Mutating a minibinder against a DOPA 4,5-dioxygenase family protein

The target is a DOPA 4,5-dioxygenase family protein from Gammaproteobacteria. The site is a helical stretch and its neighbouring loops, with a mix of hydrophobic, polar and charged residues.

Target sequence: MSSNPHTQDHNLTNEQGNDLSNSHDSYHAHFYFDESSLALVTVLRTTIRDELGLEVGNLNTRLVGPHPQWSFAATFHHADFAAFVPWVKENRQDLSVLIHAVTGDDLIDHTEHVHWLGSAIKLDLSSF

The starting binder has 64 residues in three helices: MTPEEAAELGQELYKKGASAEELKKRKAEAIAKIKASGKPFTQSERSMIEVWDIFIDFIEQKEQ

This is the structural model for those sequences.
Amino acid sequence: MSSNPHTQDHNLTNEQGNDLSNSHDSYHAHFYFDESSLALVTVLRTTIRDELGLEVGNLNTRLVGPHPQWSFAATFHHADFAAFVPWVKENRQDLSVLIHAVTGDDLIDHTEHVHWLGSAIKLDLSSF
Amino acid sequence: MTPEEAAELGQELYKKGASAEELKKRKAEAIAKIKASGKPFTQSERSMIEVWDIFIDFIEQKEQ
């Protein structure tokens, strides 16, 4: 059995049984928050954008799309996966973070191509 | 965080009923959690405290 370190660092262990390896071109990471964690996510969003150089969306203080809590998104790609995913694990503290592939099919992306860090949150899929 | 982003977030917090007193409590709780670790504040933790102060100052202005 190979103990290749890059393979171990690139693969997500899915807490809900879904498998998300670094086999896609693009991903979103959604960070869920509330008033008590707003300052943390503001710093994380700024760090992701300014230090890590990744695209970020707005800090949503209202419910948008399938997201049942306040959230912001970061977009990252295949080349970013090996560095970004461990960074998220190390910096999210108690936040729930959804990582999903972006394939062009929103329903599959939010059901089959997902991985949760922290507590999973039930998405509102009715708009897909 | 740009000044424009800070103003937009502060306005949204104020519209949703956040008060400066409530935000000060949240800031104090966050600092207490960090101090309980026994470690010096990291740059990220110092940045988080600055963000709390930005929102508190904004909302105090709105409350005047």
């Amino acid at each position: 059995m190979s103990s290749n370190p890059h393979t171990q660092d690139h693969n997500l262990t899915n807490e809900q049984g879904n498998d998300l390896s670094n086999s896609h071109d693009s991903y979103h990471a959604h960070f869920y928050f509330d008033e008590s964690s707003l300052a943390l996510v503001t710093v994380l969003r700024t760090t992701i954008r300014d230090e890590l150089g990744l695209e970020v969306g707005n800090l949503n203080t209202r419910l948008v799309g399938p997201h049942p809590q306040w959230s912001f998104a970061a977009t990252f790609h295949h080349a970013d996966f090996a560095a970004f995913v461990p960074w998220v694990k190390e910096n999210r503290q108690d936040l729930s973070v959804l990582i999903h592939a972006v394939t062009g099919d929103d329903l599959i992306d939010h059901t089959e191509h997902v991985h949760w860090l922290g507590s999973a949150i039930k998405l509102d899929l009715s708009s897909f | 965080m740009t000044p424009e982003e800070a103003a937009e977030l502060g306005q949204e917090l104020y519209k949703k009923g956040a008060s400066a007193e409530e935000l000060k409590k949240r800031k104090a709780e966050a600092i207490a959690k960090i101090k309980a670790s026994g470690k010096p504040f990291t740059q990220s933790e110092r940045s988080m405290i600055e963000v709390w102060d930005i929102f508190i100052d904004f909302i105090e202005q709105k409350e005047q």

Nothing here has been tested at the bench, so all structures and effects on binding are computational predictions. Each trial makes one mutation in the baseline, meaning the best design so far.

Trial 1, L13F, is predicted to diminish binding. It replaces a leucine on binder helix 1 with a larger, flat aromatic ring. Neither the starting design nor the mutant can be placed reliably on the target, so there are no contacts to explain the loss. Leucine stays.

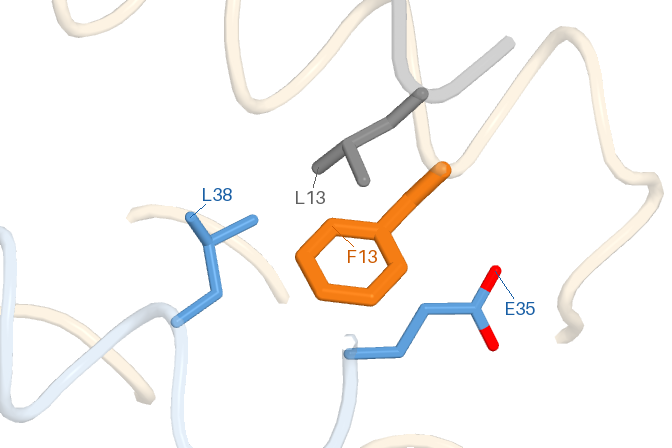
L13F near target E35 and L38, with the old side chain in gray, the new one in orange and target residues in blue. Only one of the repeated predictions is pictured each time, with dashes for its possible hydrogen bonds; some don't hold up in repeat predictions, and the text doesn't count them.

Trial 2, W52R, is expected to hurt. Helix 3 trades a broad hydrophobic ring for a flexible, positively charged chain. That could cost packing within the binder or against the target, but the docking is too uncertain in both versions to tell.

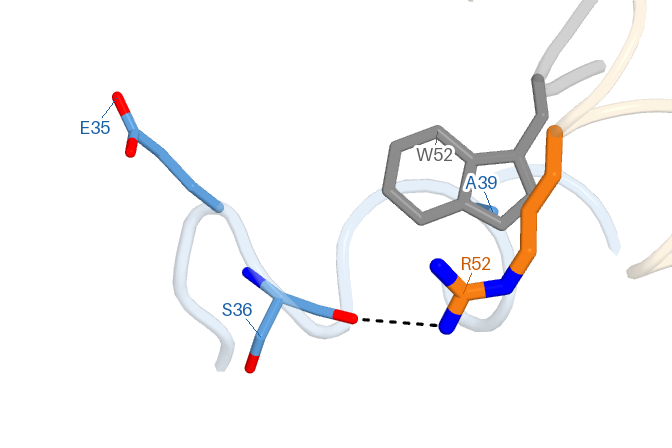
W52R, shown with target E35, S36 and A39.

In trial 3, L13Y is predicted to be deleterious, again without a dependable model of the complex. Tyrosine and phenylalanine both fall short of leucine at this helix 1 position, which suggests that the ring is a poor fit with or without a hydroxyl.

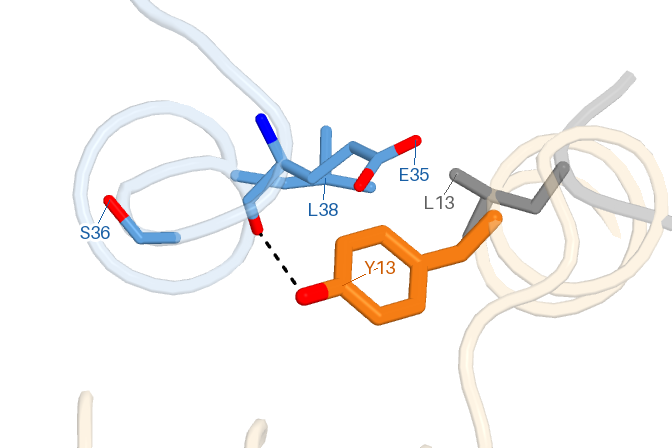
L13Y alongside target E35, S36 and L38.

Trial 4 makes F55W, which is predicted to diminish binding. This helix 3 residue stays aromatic but gains bulk and a polar NH. Size may be the problem, though neither version has a trustworthy binding mode to confirm it.

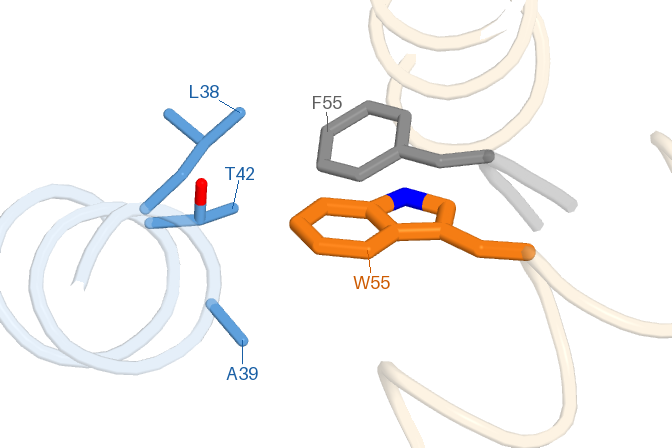
F55W with target L38, A39 and T42.

E5Q, in trial 5, is expected to hurt. It removes a negative charge early in helix 1 while roughly preserving shape. Glutamate near the start of a helix often stabilizes it, which is one possible reason, but the interface remains unresolved before and after.

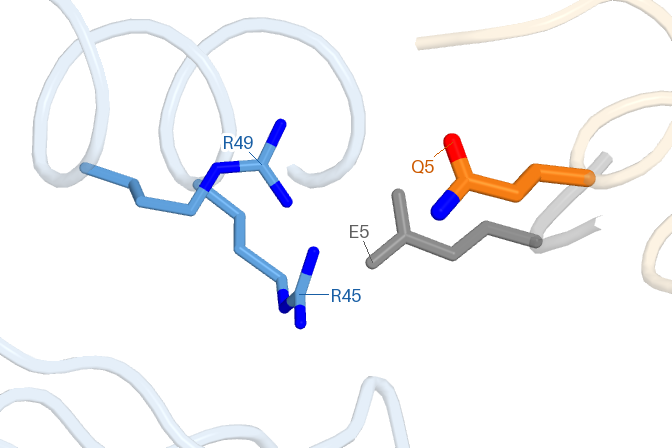
E5Q, shown with target R45 and R49.

Trial 6, E22D, is predicted to be neutral. The helix 2 side chain keeps its charge and shortens by one carbon. The binder still has no well-defined position on the target, and the mutation is not kept.

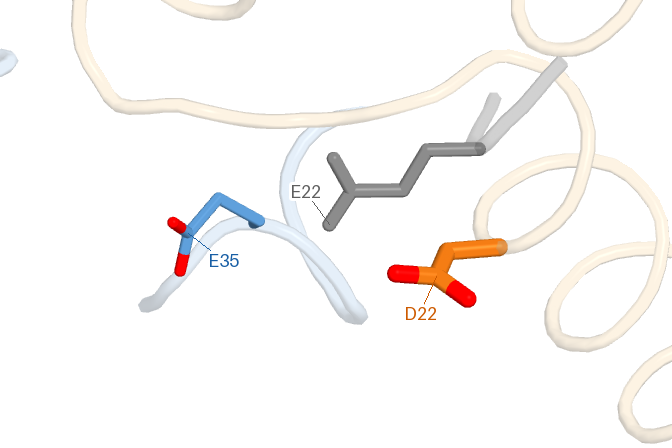
E22D and target E35.

In trial 7, Q61S is expected to make little difference. The glutamine's contacts are unknown, and the smaller serine, near the end of helix 3, does not consistently touch the target. That fits a position outside the interface. The baseline stands.

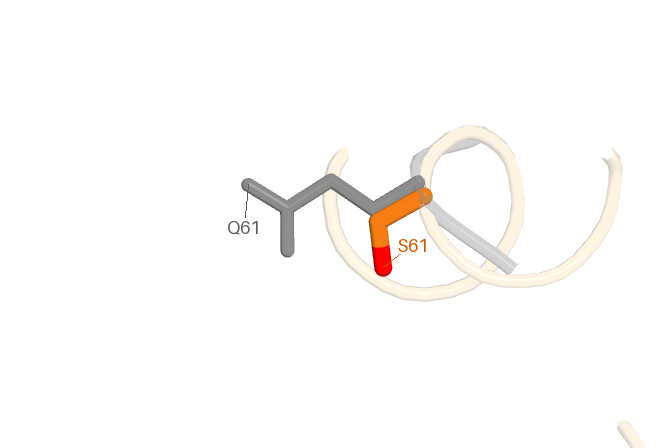
Q61S, with the old binder overlaid on the new pose and no target residue close enough to draw.

Trial 8, S47E, is predicted to be deleterious. A small hydroxyl side chain on helix 3 becomes a longer, acidic one. With neither version docked convincingly, the effects of size and charge cannot be separated.

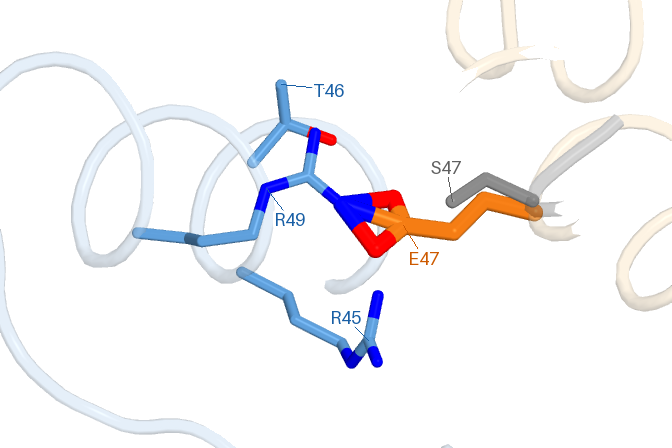
S47E with target R45, T46 and R49, the old binder overlaid on the new pose.

S44A, in trial 9, is predicted to leave binding about the same. It removes a hydroxyl near the start of helix 3, and the binder's placement stays uncertain. The starting design is still the baseline.

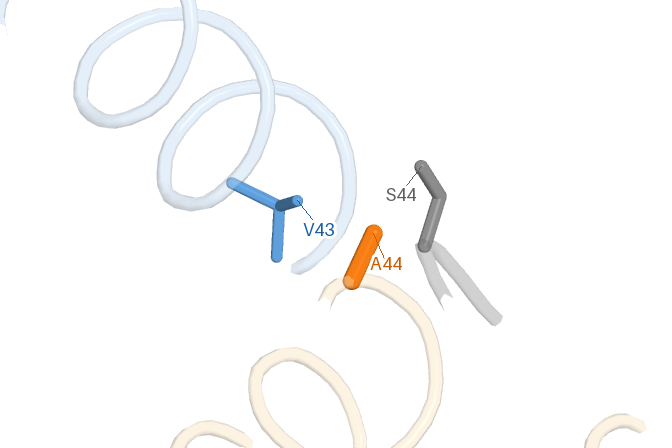
S44A near target V43.

Trial 10, K16R, is predicted to boost binding. Where the lysine version has no reliable placement, the complex now takes a defined shape. From helix 1, binder R16 hydrogen bonds to the backbone of target T61 and lies against target W70. Both side chains are positive, so the gain probably comes from arginine's flat guanidinium group, which offers more hydrogen bond donors and sits well against an aromatic ring. K16R enters the baseline.

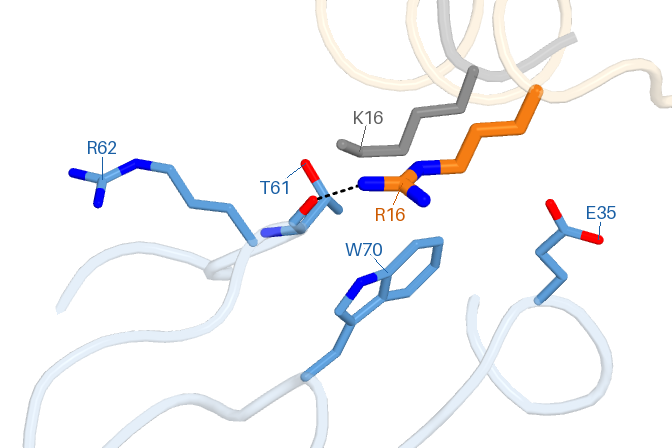
K16R among target E35, T61, R62 and W70.

Trial 11 repeats S44A on the new baseline, and it is predicted to be neutral. Serine and alanine both just graze target V43, so the hydroxyl seems to matter little. Elsewhere, binder E22 is no longer close to the like-charged target E35, and binder W52 loses its contact with target S36. Those changes might offset each other. Serine is retained.

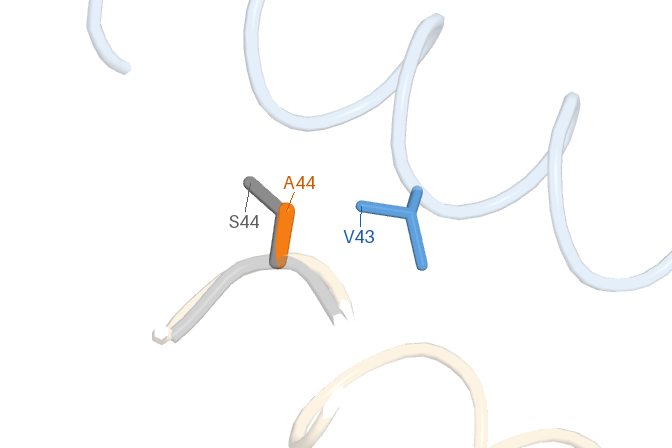
S44A in the K16R background, with target V43.

In trial 12, L13V is predicted to diminish binding sharply. In the baseline, binder L13 rests against target E35 and L38, whereas with valine the binder no longer docks reliably. Valine is shorter and branches next to the backbone, so it may both miss those residues and suit the helix less well. Together with the aromatic mutations, this suggests that position 13 needs leucine's shape as well as its hydrophobicity. The mutation is dropped.

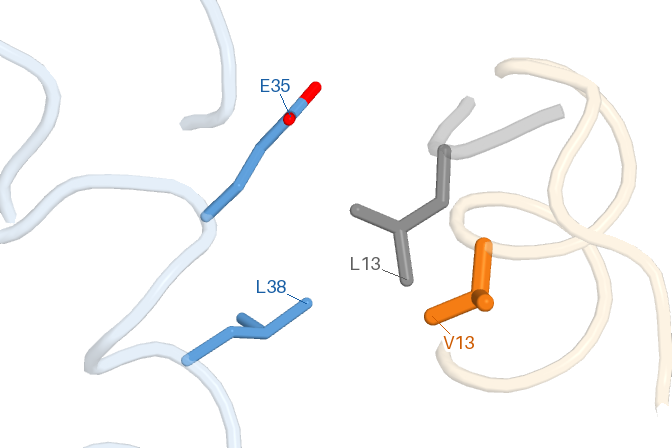
L13V beside target E35 and L38.

Trial 13, E12V, is expected to help a great deal. The glutamate on helix 1 only brushes target T61, while valine packs against both T61 and W70. Binder R16 also gains contact with target E35. A compact nonpolar side chain plausibly suits the threonine methyl and tryptophan ring better than a carboxylate, which is costly to bury. Removing a negative charge near the acidic target E35 may contribute too. The baseline becomes E12V+K16R.

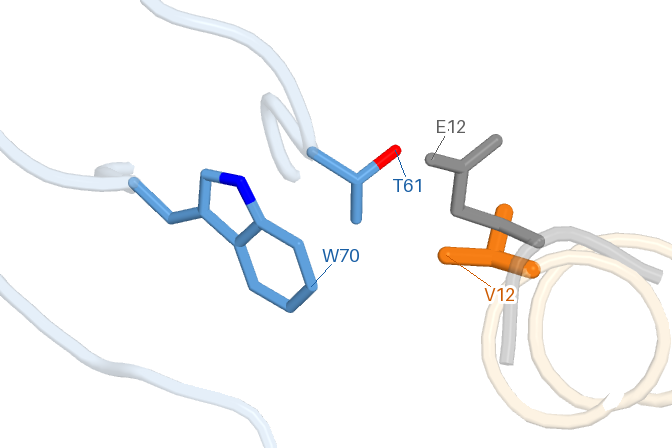
E12V with target T61 and W70.

F55M, in trial 14, is predicted to be strongly deleterious. Binder F55 covers L38 and A39 on the target helix, and the methionine version loses its well-defined placement. Methionine is hydrophobic but flexible, and probably cannot replace the ring's rigid, flat surface. Since tryptophan also fares worse in the starting design, phenylalanine looks like the best fit of the three, and it stays.

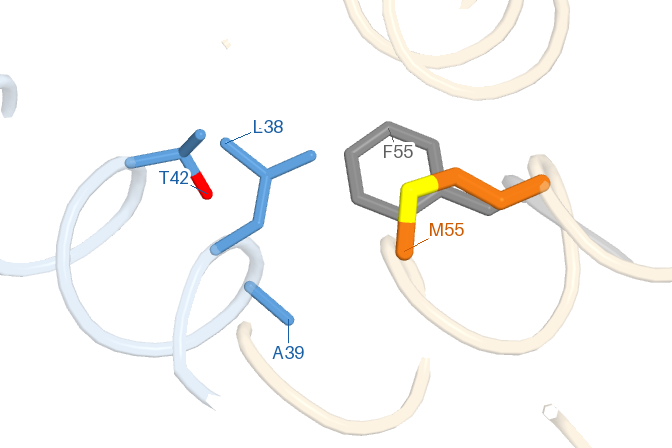
F55M near target L38, A39 and T42.

Trial 15, R26Y, is predicted to be beneficial. The arginine on helix 2 contacts target S36, and tyrosine keeps that contact while also lying against target E35. Arginine might look like the natural partner for that glutamate, but it forms no salt bridge from this position. The ring probably covers the loop more fully, with less flexibility to lose. R26Y is carried forward.

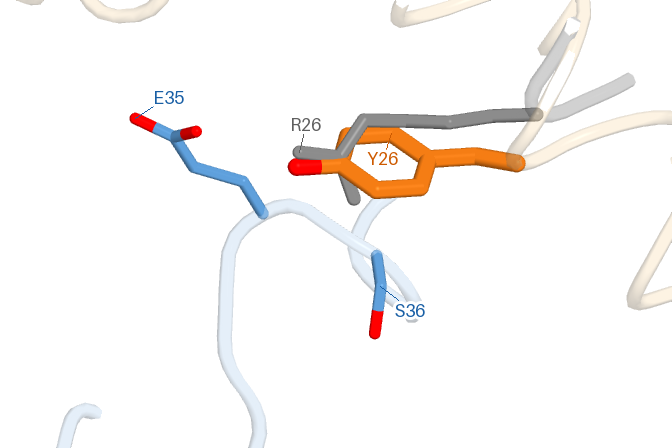
R26Y alongside target E35 and S36.

In trial 16, S37K is expected to neither help nor hurt. It adds a long, positive side chain to binder helix 2, but neither residue makes lasting contact with the target, so the charge apparently has no partner. The baseline is unchanged.

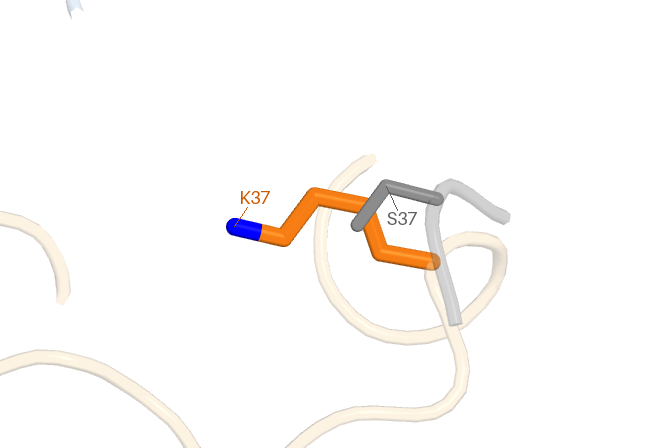
S37K on the binder, with no target residue near enough to draw.

The best design overall is E12V+K16R+R26Y, which has a confidently modelled interface and is predicted to bind far better than the start.

Final sequence: MTPEEAAELGQVLYKRGASAEELKKYKAEAIAKIKASGKPFTQSERSMIEVWDIFIDFIEQKEQ

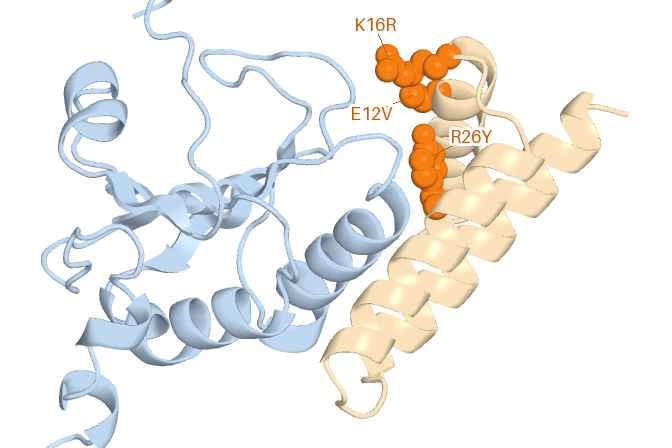
The final complex, with the target in pale blue, the binder in pale orange and side chains that differ from the start as orange spheres.

Against the target helix, the predictions favor a closely fitted, mostly hydrophobic surface. Binder L9, L13 and F55 meet target L38, while binder M48, V51, W52 and F55 surround target A39. Binder M48 also reaches target L40, M1 and V51 touch target T42, and S47 sits against target V43. Among the residues tried, the preferences are leucine at 13, serine at 47, tryptophan at 52 and phenylalanine at 55.

At the target loops, they favor a small hydrophobic residue at binder position 12 against T61, an aromatic ring at 26 against E35 and S36, and arginine at 16. In the final model that arginine packs against target W70 and forms a salt bridge with target E35, although its earlier backbone hydrogen bond is no longer seen. Binder K33 pairs with target D94, a salt bridge that no trial tests.

The predictions argue against aromatics or valine at binder position 13, tryptophan or methionine at 55, arginine at 52, and glutamate at 12 or 47. They also disfavor glutamine at 5, for reasons the contacts do not show. The mutations tried at 22, 37, 44 and 61 make little difference. Overall, they favor preserving the hydrophobic face on the target helix while improving the fit around target E35, T61 and W70.